# An antibody Fv against a YodC family protein

Target, a YodC family protein from Gammaproteobacteria (possibly one domain of it): MSVKFKDGTVVKLKSGGPDMTVNSYSSAYDLYLCRWFVSGEIKDEPFKEAELEEVSRKEVSLSVNQSLADY

Starting Fv, numbered sequentially along each chain: VH: EVQLVESGGGLVQPGGSLRLSCAASGFSIDTRAPHWVRQAPGKGLEWVASILARYSITSYADSVKGRFTISADTSKNTAYLQMNSLRAEDTAVYYCARESYYSDDGGSPSLYLDYWGQGTLVTVSS VL: DIQMTQSPSSLSASVGDRVTITCRASQSIGNGLAWYQQKPGKAPKLLIYSNSKLHSGVPSRFSGSRSGTDFTLTISSLQPEDFATYYCQQGGSDEPRLTFGQGTKVEIK

In silico complex, binder last:
Amino acid sequence: MSVKFKDGTVVKLKSGGPDMTVNSYSSAYDLYLCRWFVSGEIKDEPFKEAELEEVSRKEVSLSVNQSLADY
Amino acid sequence: EVQLVESGGGLVQPGGSLRLSCAASGFSIDTRAPHWVRQAPGKGLEWVASILARYSITSYADSVKGRFTISADTSKNTAYLQMNSLRAEDTAVYYCARESYYSDDGGSPSLYLDYWGQGTLVTVSS
Amino acid sequence: DIQMTQSPSSLSASVGDRVTITCRASQSIGNGLAWYQQKPGKAPKLLIYSNSKLHSGVPSRFSGSRSGTDFTLTISSLQPEDFATYYCQQGGSDEPRLTFGQGTKVEIK
């Protein structure tokens, strides 16, 4: 088990940008599939592990919309 | 609307070359990989190649490795299959299809092809 | 490479019959299998993804199930429009490499 981010972890790009939810780890690509909303529309894109960092628990709790309750 | 339109098929002699195009619309090939799948006359489906353009991740079937090259031009939202050293067994209809994925229960997503083009015929004959 | 062994290669059935088609993976693939329908002269069409999930617009008479590495496509009551060839496909493991079964031609008696 070498997966850094579990499904449901809130992450963002190290360079900045929106908070995203890790949907899954793709072993076929060695990438994380991440999701976020823009104006009610879901975006779903792959990212390398090295580009991502976990959002702090304090920041996550202030912006949580209950999508991460059971991870 | 998601569409994929293949072009560039034709008649070519053994040892020759041909370049196929897959023009995509309704999605970005930067984040959703196009795949090439071929079907010889009267035969089944054979996966050929794919490219995830964002990270330049390419994959090839063993039967074409070293002879075929997949590439992408994200500014045109178009993938290409350069086919060199063509052989009679490369005769087929070549389909371009869009990768999709699903993960419901944890683990790695499974990949499947949810939209397909009409195909372009490649005939390799003397 | 993961090989997919599909059987039978062809079958004949009457309208209303229950039809089953099987596909065996050479190693564990979890639920990572898709089924496609292809009619003569047409591109393949996705029926089922992730073993048992129906693609949008696919009639509920189509279903998928799994026992270990054995996968089954079932058509509960065959209709005239179901005359086609069916393919299974495994969805990658350590690489985004896909493999199709050999296909099963379903003929209406």

All structures and binding effects described here were predicted by computation, and none was measured.

## CDR-H2 and CDR-H3 along the target's strands

Round 1 made the mutations VH Y55F and VH L111Y, and the pair came out ahead of the starting design in the prediction. In CDR-H2, Y55 had packed on target L31, F47, K48 and E51, with hydrogen bonds to E51 and the K48 backbone. F55, lacking the hydroxyl, gave up those bonds and rested on L31, P46 and K48, whose carbon-rich surfaces suit a plain ring.

In CDR-H3, L111 had packed only on target Y29. Y111 kept that contact, reached A28 and hydrogen-bonded to S26. VL D94 and R97 also engaged the target's A28–Y29 loop, while VH T31 and S108 let go of target E45 and S27, respectively. Either mutation could have supplied the gain, and both entered the incumbent, the best design so far.

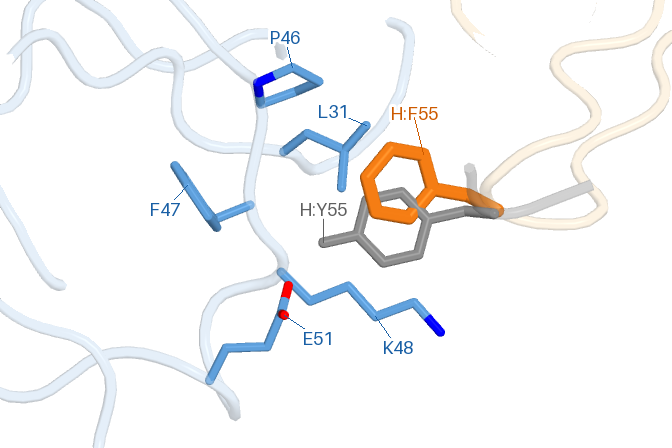
VH Y55F beside target L31, P46, F47, K48 and E51, with the old side chain in gray, the new one in orange and target residues in blue. Dashes in these pictures mark polar contacts in a single prediction; the description keeps to bonds found in a majority of the models.

Round 2 tried VH S103Y and VH S108P, which came out level with the incumbent. S103 had hydrogen-bonded to target N23 and S24. The longer Y103 packed on both, extended to L33, R35 and D44, and hydrogen-bonded to the last two, while VH D105 gained a salt bridge to R35. However, P108 lost the serine's bond to the target Y25 backbone, and VH Y111 slipped off A28. The gains and losses may have cancelled, and neither mutation was kept.

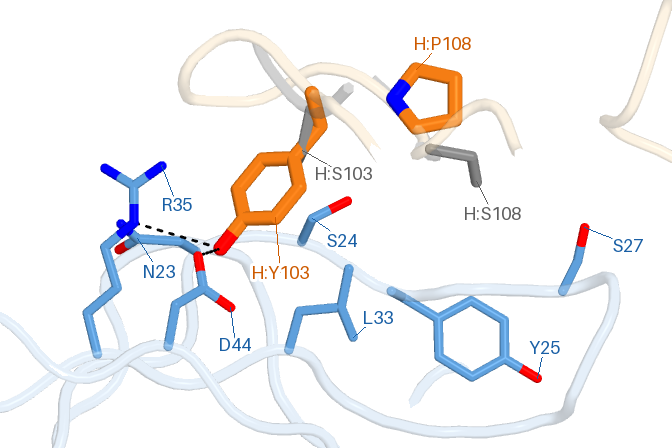
VH S103Y and S108P near target N23, S24, Y25, L33, R35 and D44.

With VH T31N, VH S103V and VL G91F, round 3 moved ahead in the prediction. VL G91 in CDR-L3 had made no lasting contact, whereas F91 packed on target A28 and Y29, plausibly helping to bury the tyrosine ring. V103 replaced the serine's hydrogen bonds with packing on the same strand residues, N23 and S24. N31 in CDR-H1 only grazed target E45.

Backbone hydrogen bonds also formed from VH G107 to target S24 and from VL S93 to S27 and A28. VH S108 lost its bond to Y25, and VH Y111 and VL D94 stopped packing on A28. No mutation was tested alone, and all three were carried forward.

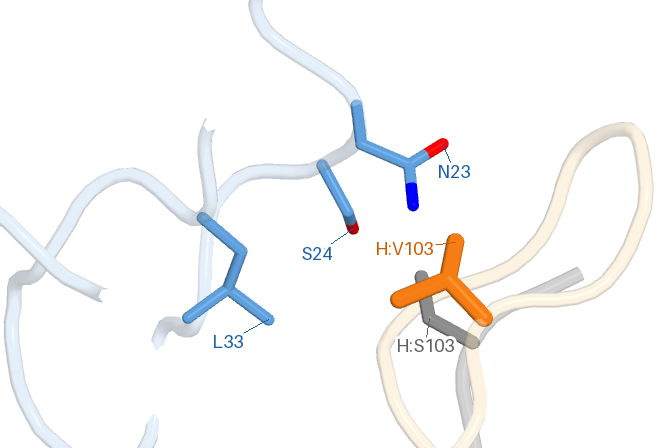
VH S103V with target N23, S24 and L33.

## The VH side of target Y29

Round 4 combined VH F55Y with VH E99R and fell far behind the incumbent. F55 had packed on target L31, P46, F47 and K48, and E99 in CDR-H3 had both packed on Y29 and hydrogen-bonded to it. The variant could not be placed reliably on the target, so its contacts were unknown. Since the starting design had accommodated Y55, E99R was the likelier cause: it put a longer, positive side chain where a carboxylate had probably accepted a bond from the Y29 hydroxyl.

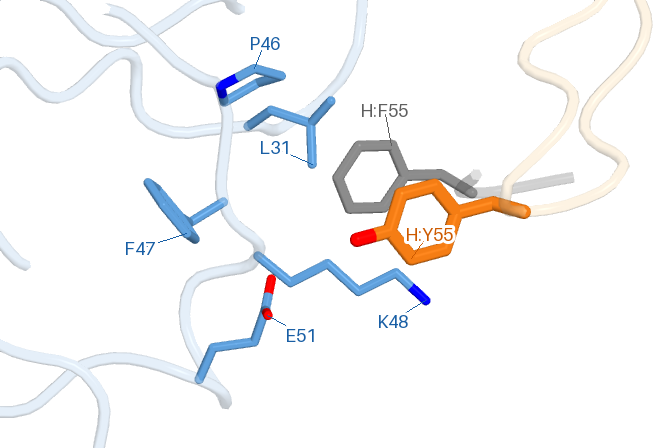
VH F55Y, with the variant laid onto the earlier design's pose, near target L31, P46, F47, K48 and E51.

VH L52N and VH Y111H, in round 5, came out far behind in the prediction. Both new residues still packed on target Y29, but N52 put a polar amide where CDR-H2 had offered a hydrophobic leucine, and the shorter H111 lacked the tyrosine's hydrogen bond to S26. VH Y101 also lost its hold on target D44, and VH V103 left S24. A less hydrophobic wall around Y29, the missing bond, or both could have been responsible.

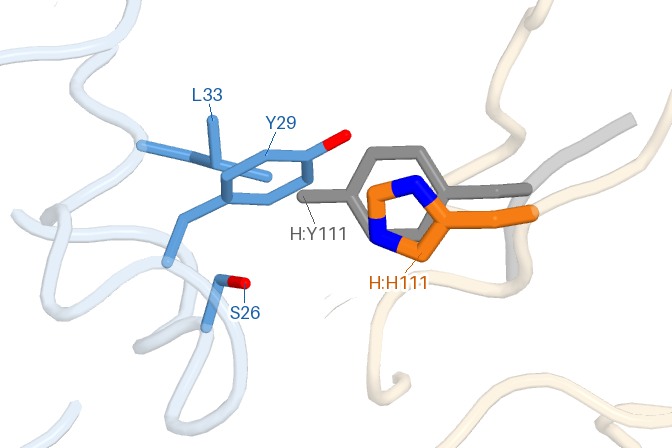
VH Y111H with target S26, Y29 and L33.

Round 6 changed CDR-H2 with VH R54Y and VH I57L, and the result trailed the incumbent. R54 had hydrogen-bonded to the backbone of target P46, whereas Y54 merely brushed E51. The swap also removed a positive charge near an acidic stretch of the target. L57 packed on Y29 as I57 had, so losing the arginine seemed the simpler explanation, though leucine's different branching might have mattered too.

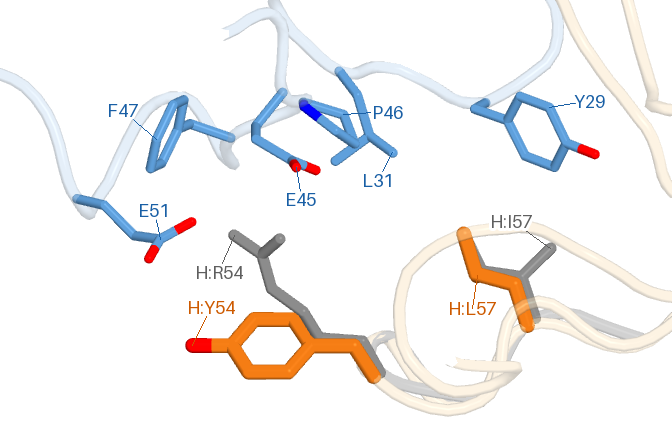
VH R54Y and I57L among target Y29, L31, E45, P46, F47 and E51.

In round 7, VH I57L, VH E99L and VL D94L together landed far behind. L57 again packed on target Y29, and L94 stayed at the fringe of S27 and A28, as D94 had. The clearest change was at VH 99, where leucine preserved the packing on Y29 but could not hydrogen-bond to it. Together with round 4, this suggested that the Y29 hydroxyl needed its polar partner, although neither round isolated that position.

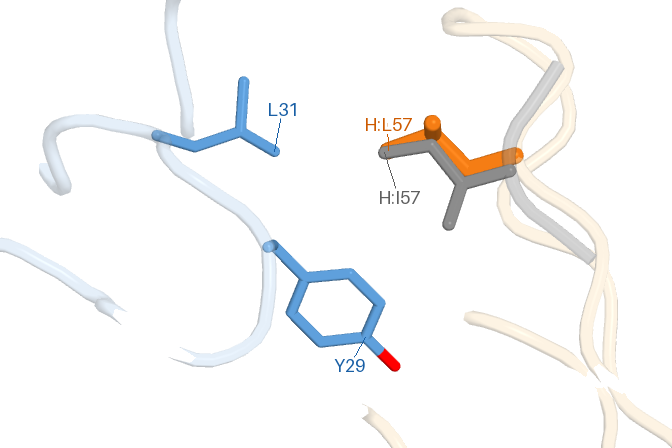
VH I57L next to target Y29 and L31.

## CDR-H3 around target L33

Round 8 introduced VH Y101W and VH P109I, and the prediction put them ahead. Y101 had packed on target L33 and D44, hydrogen-bonding to both the side chain and backbone of D44. W101 lost the backbone bond but kept the other, and its broader ring spread onto E45 and P46. Tryptophan offers a large flat face along with a hydrogen-bond donor, which fits a hydrophobic patch bordered by an aspartate.

I109 retained the proline's packing on target S26 and L33 and added S24. Fuller coverage of these strands probably explained the gain, however it was shared between the mutations. Both joined the incumbent.

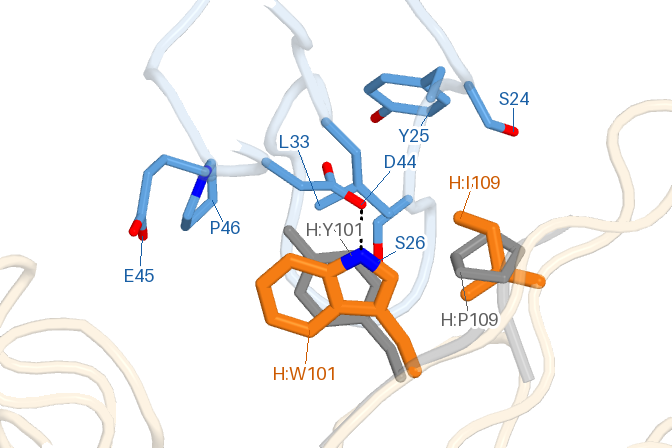
VH Y101W and P109I against target S24, S26, L33, D44, E45 and P46.

## CDR-L3 and the rim of the interface

Round 9 brought VH D105S, VH Y112F and VL S93D, with no real change in the prediction. Neither VH position held a lasting contact before or after. VL D93 made the same hydrogen bonds to target S27 and A28 as the serine, using its backbone, so the side chain apparently mattered little. The incumbent stayed.

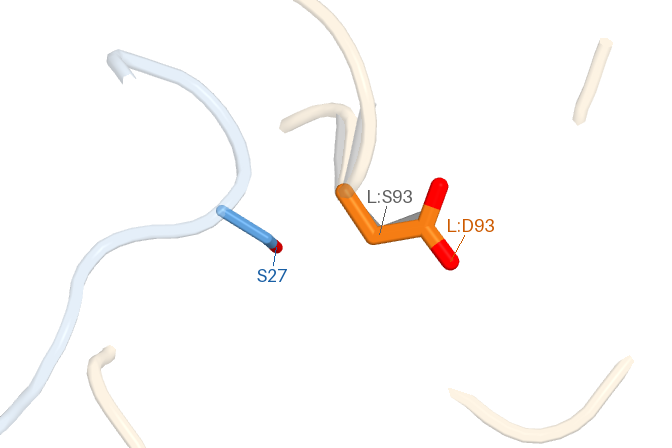
VL S93D beside target S27.

VL G92L and VL P96V finished round 10 about even with the incumbent. Position 92 only skimmed target A28, whether as glycine or leucine. V96 kept the proline's packing on Y29 and added A28. A compact hydrophobic replacement thus seemed tolerable, but it brought no evident benefit, and the pair was dropped.

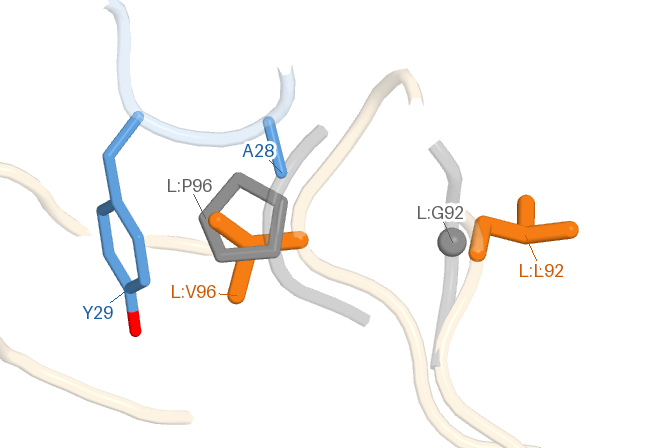
VL P96V and G92L near target A28 and Y29.

Round 11, with VH Y111F, VL D94E and VL P96Y, came out far behind. F111 still packed on target Y29 but had no hydroxyl to bond to S26, the same bond that had disappeared in round 5. E94 lost the aspartate's faint contact with S27 and A28. Y96 packed on A28 and Y29 while VL F91 came away from Y29, suggesting that the bulky ring had crowded its neighbor. The lost bond and the crowding were both credible causes.

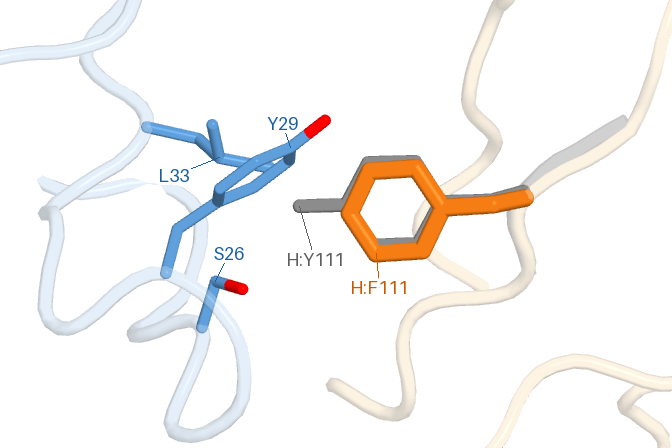
VH Y111F with target S26, Y29 and L33.

The prediction was essentially unchanged in round 12 by VH S100N and VH G106S. Although both positions lay in CDR-H3, neither the old nor the new residues held on to the target, which probably explained the indifference. Neither mutation was retained.

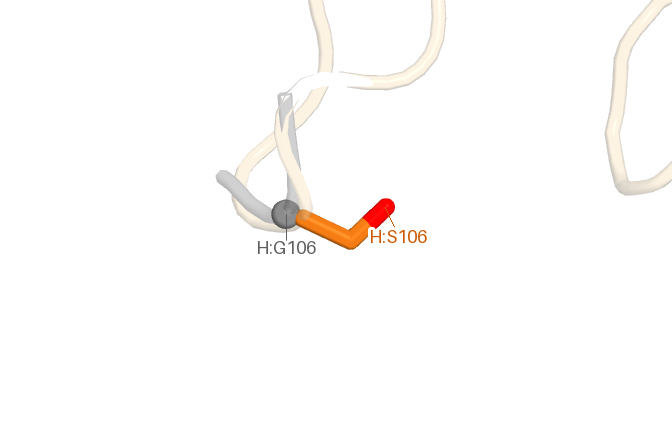
VH G106S, with no target residue close enough to be drawn.

Round 13 paired VL S93D with VL P96L and came out behind. L96 packed on target A28 as well as Y29, but D93 lost the backbone hydrogen bonds to S27 and A28 and was left grazing them. Because D93 had kept those bonds in round 9, leucine was the stronger suspect. Being larger than proline or valine, it may have shifted CDR-L3 out of register.

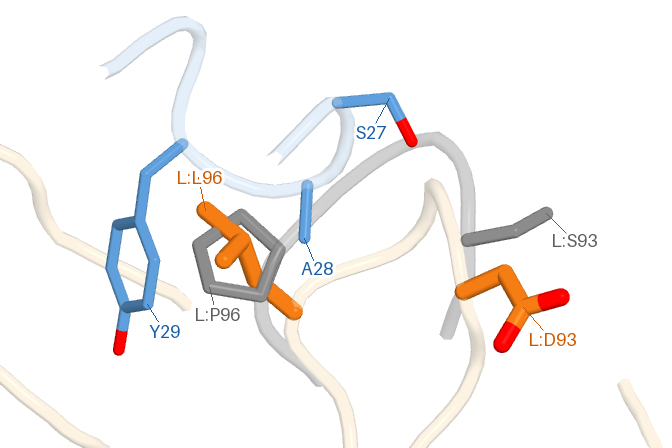
VL P96L and S93D alongside target S27, A28 and Y29.

In round 14, VL N51A and VL S93D tied with the incumbent. Position 51 in CDR-L2 had no lasting target contact as either residue. With P96 in place, D93 preserved the backbone bonds to target S27 and A28, supporting the idea that P96L had disturbed them.

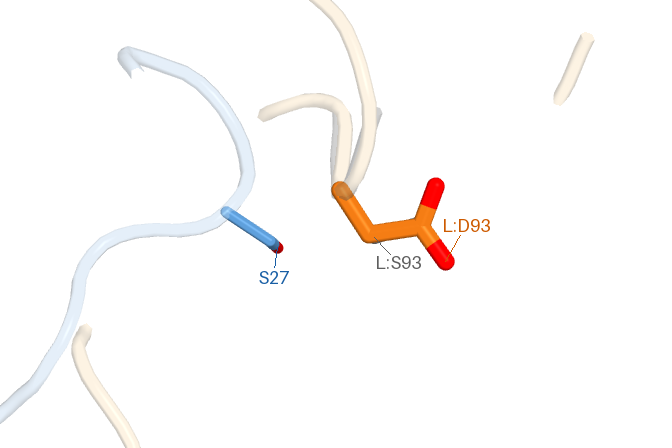
VL S93D near target S27.

Round 15 combined VH S100N and VL S93D, which came out neither ahead nor behind. N100 stayed clear of the target like the serine, and D93 maintained the backbone bonds to S27 and A28. The incumbent was unchanged.

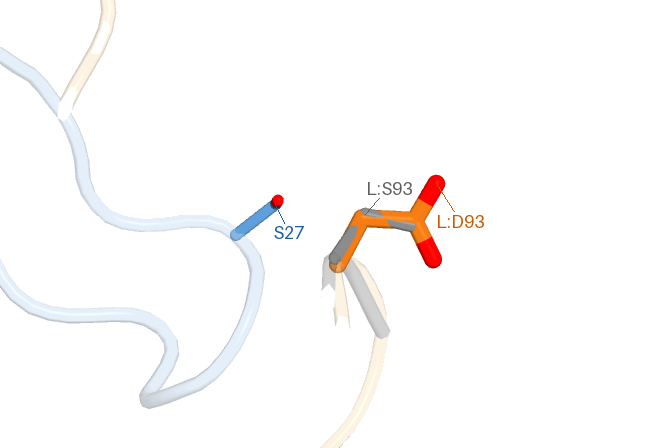
VL S93D with target S27.

## The whole interface

The best design was the incumbent from round 8, carrying VH T31N, Y55F, Y101W, S103V, P109I and L111Y, plus VL G91F. It came out far ahead of the starting design in the prediction, with a confidently modelled interface.

Final sequence: VH: EVQLVESGGGLVQPGGSLRLSCAASGFSIDNRAPHWVRQAPGKGLEWVASILARFSITSYADSVKGRFTISADTSKNTAYLQMNSLRAEDTAVYYCARESWYVDDGGSISYYLDYWGQGTLVTVSS VL: DIQMTQSPSSLSASVGDRVTITCRASQSIGNGLAWYQQKPGKAPKLLIYSNSKLHSGVPSRFSGSRSGTDFTLTISSLQPEDFATYYCQQFGSDEPRLTFGQGTKVEIK

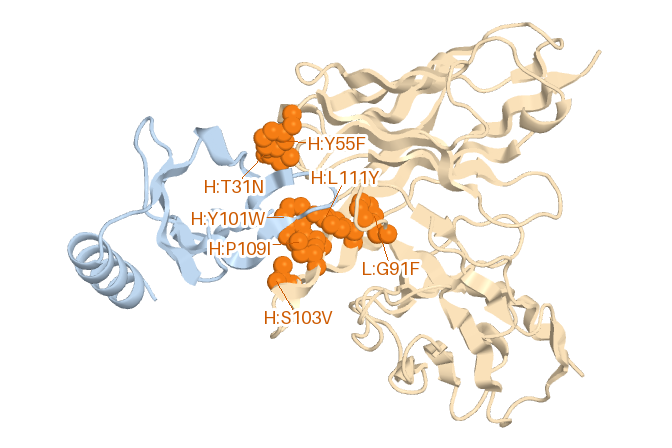
The whole final complex, with the target in pale blue, the binder in pale orange and side chains that differ from the start as orange spheres.

## What the target wants

The predictions favored enclosing target Y29 with hydrophobic side chains at VH L52, I57 and Y111 and VL F91 and P96, while VH E99 supplied a hydrogen bond. Tyrosine at VH 111 also reached target S26, and VL 93 held S27 and A28 through its backbone.

Across the target's strands, they favored a plain aromatic at VH 55 over L31 and P46–K48, tryptophan at VH 101 over L33 and D44–P46, and branched hydrophobic residues at VH 103 and 109 beside S24. Arginines suited the acidic edge: in the final model, VH R54 bonded to the P46 backbone, and VH R32 bonded to the D44 backbone and formed a salt bridge with E45.

The predictions argued against replacing VH E99 or R54, removing the hydroxyl of VH Y111, making VH 52 polar, or putting leucine or tyrosine at VL 96, though each was tested only alongside other mutations. Changes at positions that did not touch the target, such as VH 100, 105, 106 and 112 and VL 51, offered no predicted gain.